# Mutational analysis of a nanobody designed against a ParE-like toxin

The target was a bacterial ParE-like toxin domain-containing protein.

Target sequence: MIYKTTPEFWEYYRRLPRDIQRRVDKQFQLLKQNPNHPSLMFKKTRRSNYWSARVNDDYRAIAIQDGQVFTWVWIGKHGEYDRRI

Starting nanobody, numbered sequentially along the chain: QVQLVESGGGLVQPGGSLRLSCAASGFTLDDYEMNWVRQPPGKGLEWVSAISLLGLFIYYADSVEGRFTIIRDNDKKMVYLQMTSLKTEDTAVYYCARVEGSWRYDPFTVVEPEGQGTQVTVSS

Co-folded model of the target and the binder:
Amino acid sequence: MIYKTTPEFWEYYRRLPRDIQRRVDKQFQLLKQNPNHPSLMFKKTRRSNYWSARVNDDYRAIAIQDGQVFTWVWIGKHGEYDRRI
Amino acid sequence: QVQLVESGGGLVQPGGSLRLSCAASGFTLDDYEMNWVRQPPGKGLEWVSAISLLGLFIYYADSVEGRFTIIRDNDKKMVYLQMTSLKTEDTAVYYCARVEGSWRYDPFTVVEPEGQGTQVTVSS
Repeated sequence: MIYKTTPEFWEYYRRLPRDIQRRVDKQFQLLKQNPNHPSLMFKKTRRSNYWSARVNDDYRAIAIQDGQVFTWVWIGKHGEYDRRI
Repeated sequence: QVQLVESGGGLVQPGGSLRLSCAASGFTLDDYEMNWVRQPPGKGLEWVSAISLLGLFIYYADSVEGRFTIIRDNDKKMVYLQMTSLKTEDTAVYYCARVEGSWRYDPFTVVEPEGQGTQVTVSS
């Protein structure tokens, strides 16, 4: 599993509260070790090639899959997440 | 007292390598995104690289991608920039900078450095 980020992802990340930024880093460390860990809820969405991962109850991240590459494009609150999938 | 002390610069030939160090004190390093920025002679600051709080997300300017590597060691309170395949265009004073993560942060503004920087000169 190959991970990339976009400049837009960094813009969203930088606007998160610091405790959420730390949680994002921890969840992605876990994703690299075990993408099937239940706390991640790492799964395909209804939108083709889009994947989501859970940061906590309030925050989700979105990636686009192209082959073995997952490009993380967004991180934010679940209300906005619903509009993007 | 917050301090960021850059070191490891020097004079190298094109194609050479250097490793810059940034020693942090007076704050909790792992609470901050860290950047490298640089100031070429007679020019303004330009952003070089960013690394997230625990080092899981890393981003580079297009001009340095594939040649530079940012590393953080939160336990030792250090940030590094490993530079390879150096070009004359990389000549600059290099600074590490901490990023205040908040809704007030303007993502298009290069973060102002807090240290003295370290000079890198790439010339034949």

All structures and binding effects described here were predicted by computation, and none was measured.

1. The first candidate carried S52H and F57L. In the starting nanobody, which served as the template, S52 hydrogen-bonded to target D25 and lay against W10 and Y13, while F57 nestled among target T5, F9, W10, Y13, V24, D25 and F28. The pair was predicted to diminish binding. The model could not place the candidate reliably, so a disrupted hydrogen bond and the loss of the aromatic ring both remained possible causes.

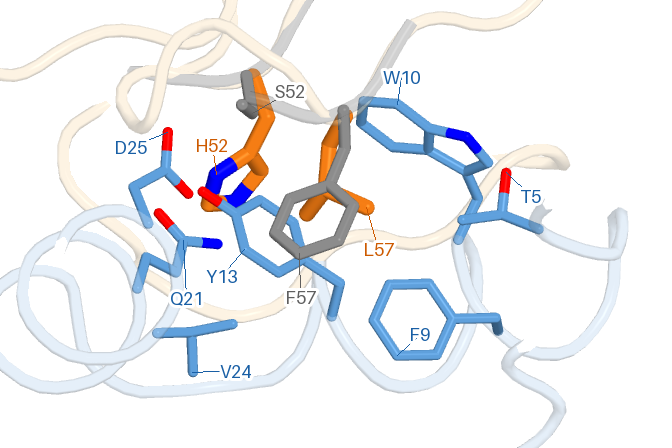
S52H and F57L are overlaid on the template's pose, with old side chains in gray, new ones in orange, and target residues including W10, Y13 and D25 in blue. These views use one predicted model apiece and draw its polar contacts as dashes; a bond that most other predictions lack is treated as absent in the text.

2. D31R replaced an aspartate that formed a salt bridge with target R22 and met R18 through packing and a backbone hydrogen bond. This candidate scored below the template. Its binding geometry was uncertain, but a positive charge beside two target arginines had probably turned attraction into repulsion.

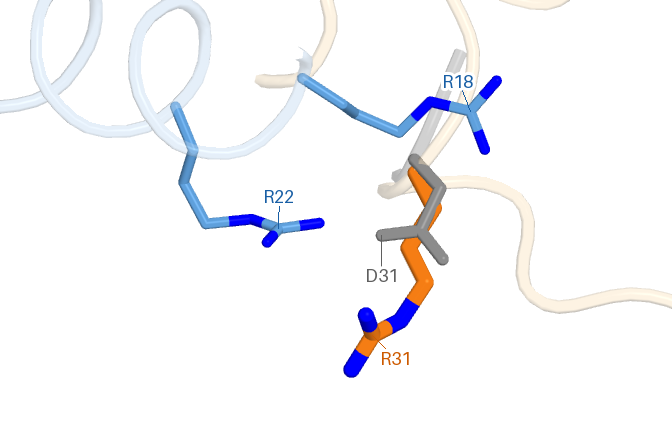
D31R is shown with target R18 and R22.

3. L56V shortened a side chain that touched target D25, F28, Q29 and K32. The mutation was expected to enhance affinity, and the candidate became the template. Valine kept the first three contacts but no longer reached K32. Elsewhere, binder D31 and L53 stopped packing against target R18 and Y13, respectively, and binder G55 lost its backbone hydrogen bond to D25. These losses did not explain the improvement.

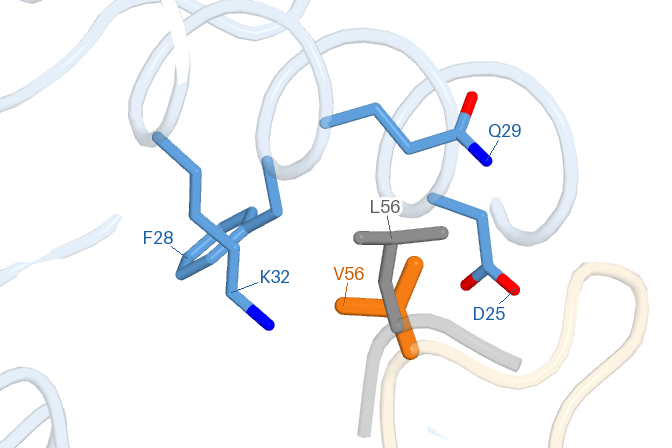
L56V appears beside target D25, F28, Q29 and K32.

4. E33W was combined with G101I. E33 had rested against target W10 and R14, forming a salt bridge with the latter, whereas G101 only grazed target R14, L16, R18 and Q21. The modelled interaction got much weaker. No dependable complex emerged. Losing the salt bridge or adding bulk at either site could have been responsible.

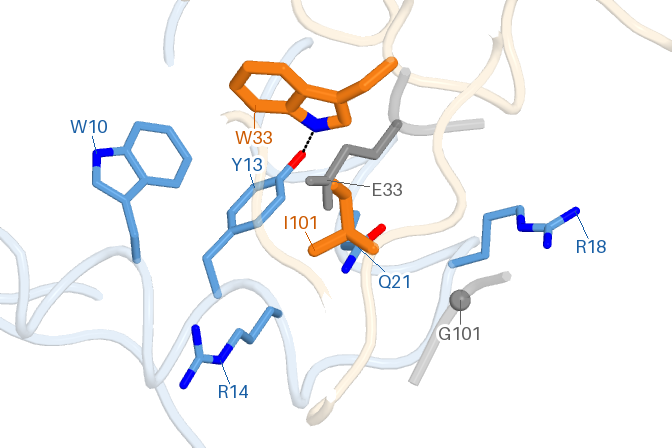
E33W and G101I are drawn with target W10, Y13, R14, R18 and Q21.

5. S102F put an aromatic ring in place of a serine that contacted target R15. The candidate scored about level with the template and was not carried forward. Phenylalanine retained the R15 contact and also reached target P17, which suggested that there was room for a large side chain here but little to gain from the extra packing.

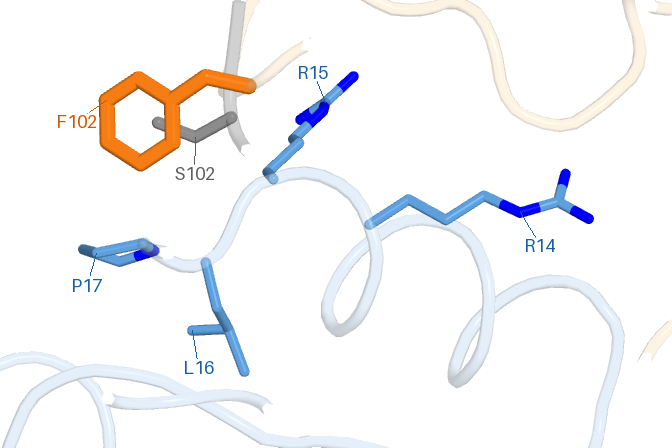
S102F is shown alongside target R14, R15, L16 and P17.

6. S52D introduced a carboxylate where the serine had hydrogen-bonded to target D25 and touched W10 and Y13. By the model, this candidate was far less likely to bind. Its position on the target was unresolved. A charged aspartate cannot donate a side-chain hydrogen bond as serine does, and it would presumably have repelled D25 as well.

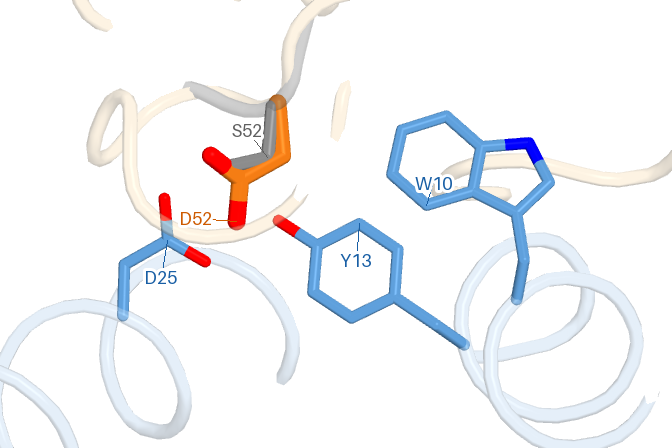
S52D is superimposed on the template's pose near target W10, Y13 and D25.

7. E33Y exchanged the glutamate that paired with target R14 and leaned on W10 for a tyrosine. The mutation was expected to reduce affinity sharply. Although no trustworthy structure resulted, the outcome implied that an aromatic ring, even one bearing a hydroxyl, could not stand in for a slender acidic side chain beside R14.

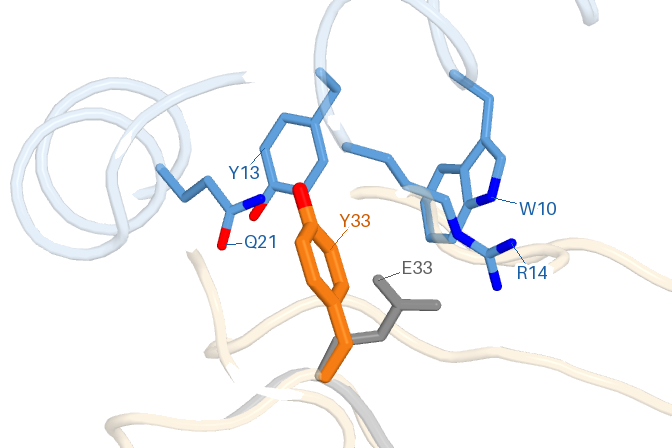
E33Y is laid onto the template's pose with target W10, Y13, R14 and Q21.

8. E33F and F108R were introduced together. E33 supplied the salt bridge to target R14 and packing against W10, while F108 made only glancing contact with target E11. The candidate scored far below the template. It could not be placed with confidence. Loss of the glutamate was the likelier cause, given E33Y, although F108R was not tested alone.

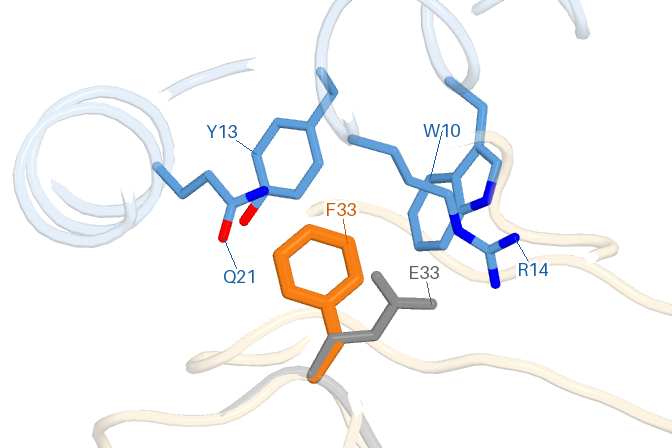
E33F is overlaid on the template's pose beside target W10, Y13, R14 and Q21.

9. L54K and Y105E added a positive and a negative charge. L54 lay against target D25 and K26, with a backbone hydrogen bond to D25, and Y105 just brushed target R15 in this template. Together the mutations were predicted to diminish binding greatly. The new contacts could not be assigned. Lysine may have been repelled by K26, but its effect was inseparable from that of Y105E.

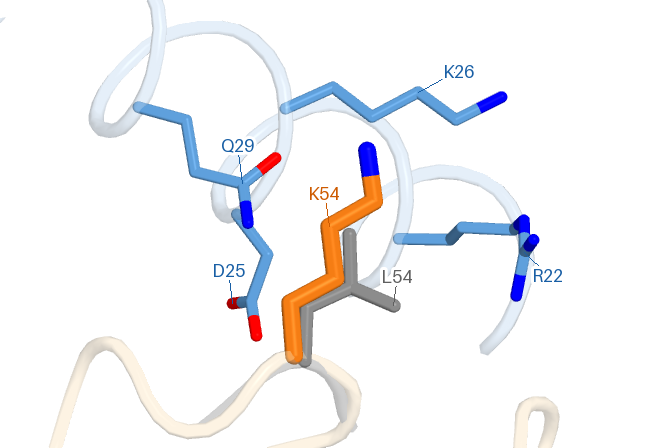
L54K is set on the template's pose with target R22, D25, K26 and Q29.

10. D106G removed the side chain of an aspartate that had no persistent contact with the target. The modelled interaction got stronger, and D106G joined L56V in the template. G106 made a backbone hydrogen bond to target R14. Glycine can adopt backbone angles unfavorable for other residues, which may have let this loop turn toward the arginine.

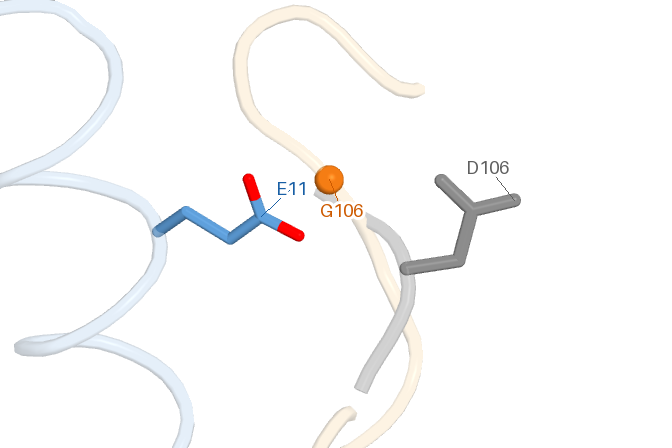
D106G is shown with target E11.

11. E33F was examined alone, replacing the glutamate that touched target W10 and formed a salt bridge with R14. A large reduction in affinity was expected. The model found no convincing bound arrangement. Phenylalanine was thus damaging without F108R and, like tyrosine, probably suffered from its lack of charge, its bulk or both.

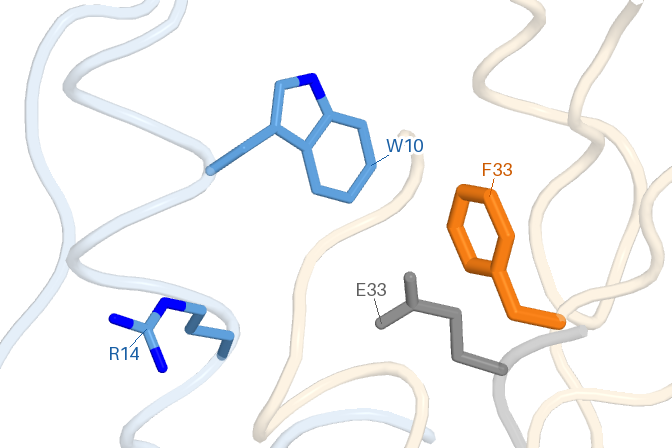
E33F appears next to target W10 and R14.

12. S52I was paired with V99Q. In this template, S52 hydrogen-bonded to target D25 and touched Y13, while V99 had no consistent partner on the target. The candidate was much less likely to bind, according to the model. No reliable geometry was obtained. Isoleucine's branched, nonpolar side chain could not have preserved the hydrogen bond, a plausible cause, though V99Q might have contributed.

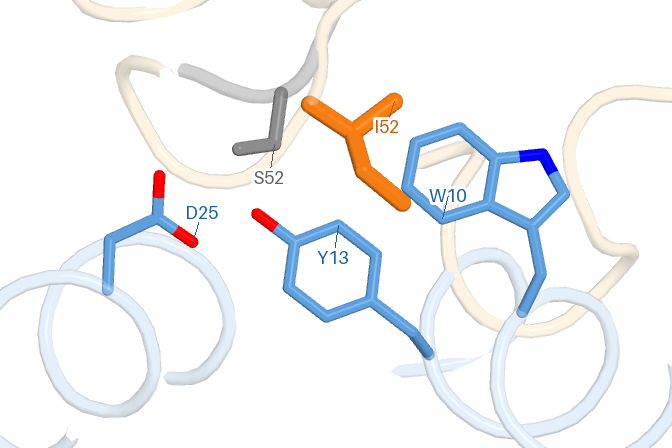
S52I is superimposed on the template's pose with target W10, Y13 and D25.

13. S52L substituted leucine for the same serine, again lying against target Y13 and bonded to D25. It scored far below the template. The bound structure was uncertain, but since both an acidic and a hydrophobic replacement had fared badly on their own, the site appeared to need serine's small size, its hydroxyl or both.

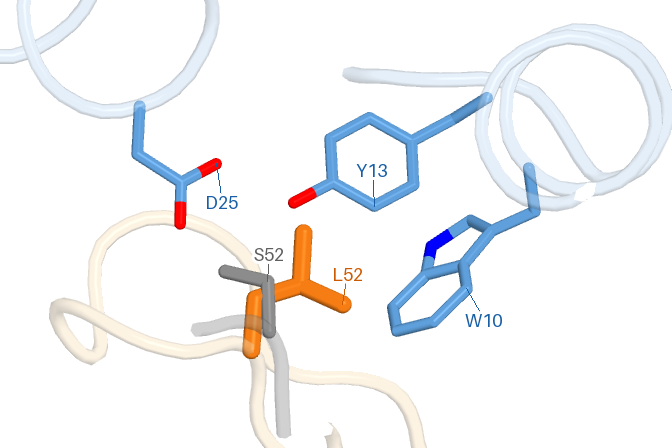
S52L is drawn among target W10, Y13 and D25.

14. G101A and W103V altered two residues of the third antigen-binding loop. G101 scarcely reached target R18, and W103 rested on target R14. The pair was predicted to boost binding, and both mutations entered the template. A101 now packed against R18, while V103 kept the R14 contact and formed backbone-to-backbone hydrogen bonds with R14 and R15. Binder V56 also gained a backbone hydrogen bond to target K32, and binder V99 met R14, although binder R104 came close to the similarly charged R15. The loop seemed to have settled more snugly against the target, an effect attributable to neither mutation individually.

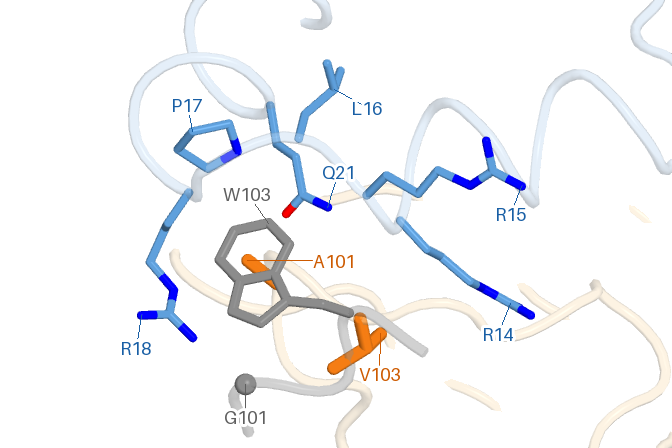
G101A and W103V are shown with target R14, R15, L16, P17, R18 and Q21.

15. V56D placed a charge where valine had contacted target D25, F28 and Q29 and made a backbone hydrogen bond to K32. The modelled interaction became far weaker. The candidate had no well-defined placement, but a carboxylate was probably ill suited to a site bordered by hydrophobic F28 and acidic D25.

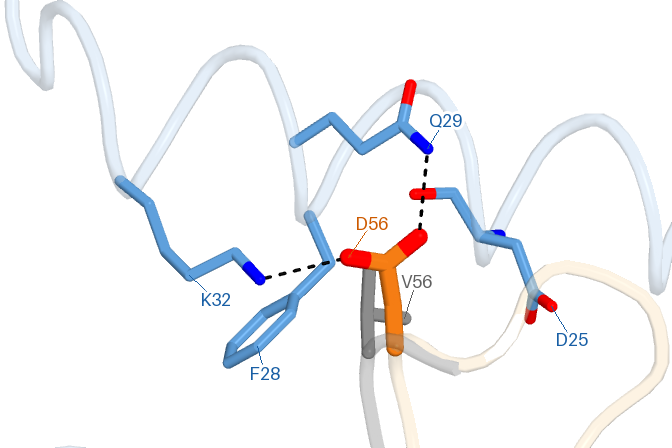
V56D appears with target D25, F28, Q29 and K32.

16. S52W and R104W introduced two tryptophans. S52 was hydrogen-bonded to target D25 and in contact with W10 and Y13, whereas R104 sat near the positive charge of target R15. The combination was expected to reduce affinity substantially. Its contacts could not be established. Any relief of repulsion at position 104 was probably outweighed by disruption at position 52, although neither mutation was examined separately.

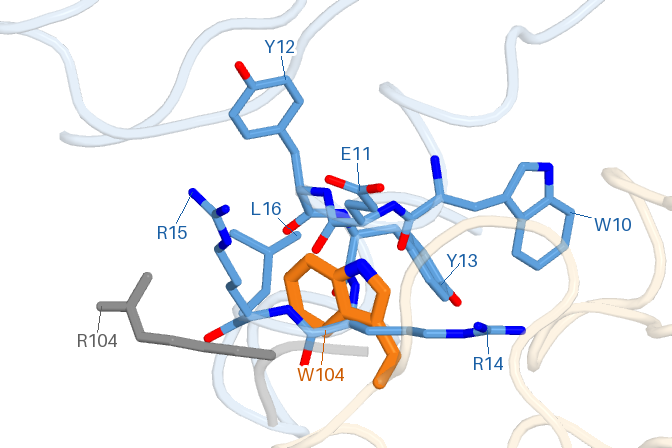
R104W is laid onto the template's pose beside target residues W10 through L16.

17. Y59M replaced a tyrosine that lay against target P7 and W10. By the model, this candidate was more likely to bind, and it became the template. Methionine touched only W10. Binder P107 gained a backbone hydrogen bond to target R14, while binder S52 lost its contact with W10. The more flexible side chain may have allowed a favorable shift of the interface, though the local contacts offered no clear explanation.

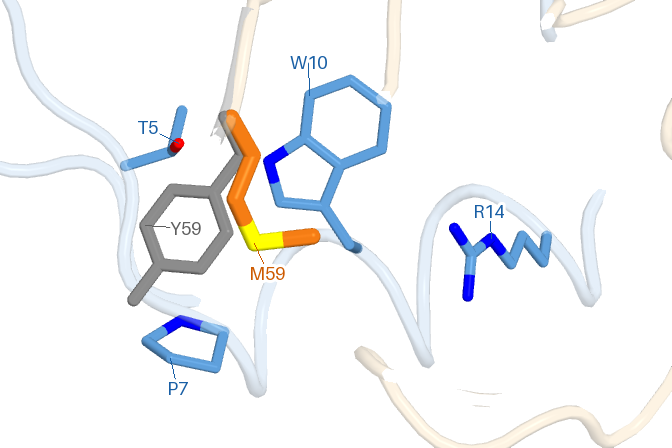
Y59M is shown beside target T5, P7, W10 and R14.

Candidate 17 was the best design overall. It carried L56V, Y59M, G101A, W103V and D106G, scored far above the starting nanobody in predicted binding, and had a confidently modelled interface.

Final sequence: QVQLVESGGGLVQPGGSLRLSCAASGFTLDDYEMNWVRQPPGKGLEWVSAISLLGVFIMYADSVEGRFTIIRDNDKKMVYLQMTSLKTEDTAVYYCARVEASVRYGPFTVVEPEGQGTQVTVSS

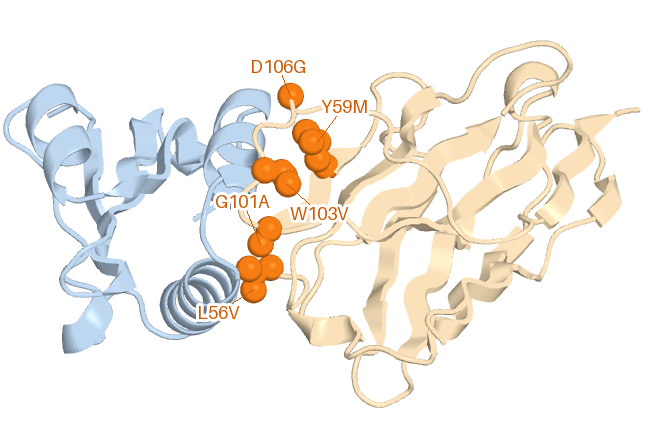
The whole final complex is shown with the target in pale blue, the binder in pale orange, and side chains that differ from the start as orange spheres.

Taken together, the predictions favored acidic binder residues facing the target's arginines: D31 against R22 and E33 against R14. In the final model, binder D30 and E100 also formed salt bridges, with R22 and R18 respectively, though neither was varied. Target D25 appeared best served by neutral hydrogen-bond donors, namely the small hydroxyl side chain of binder S52 and the backbone of L53 and L54. Binder F57 covered the aromatic patch of target F9, W10, Y13 and F28, although the need for its ring was never tested in isolation.

Around this core, the model preferred modest nonpolar side chains, with valine at binder position 56 and methionine at 59. In the third loop it favored A101 together with V103, as well as G106, which apparently helped the backbone hydrogen-bond to target R14 and R15. Position 102 accepted either serine or phenylalanine. The predictions argued against a positive charge at 31, aromatic residues at 33, larger or acidic residues at 52, and a negative charge at 56.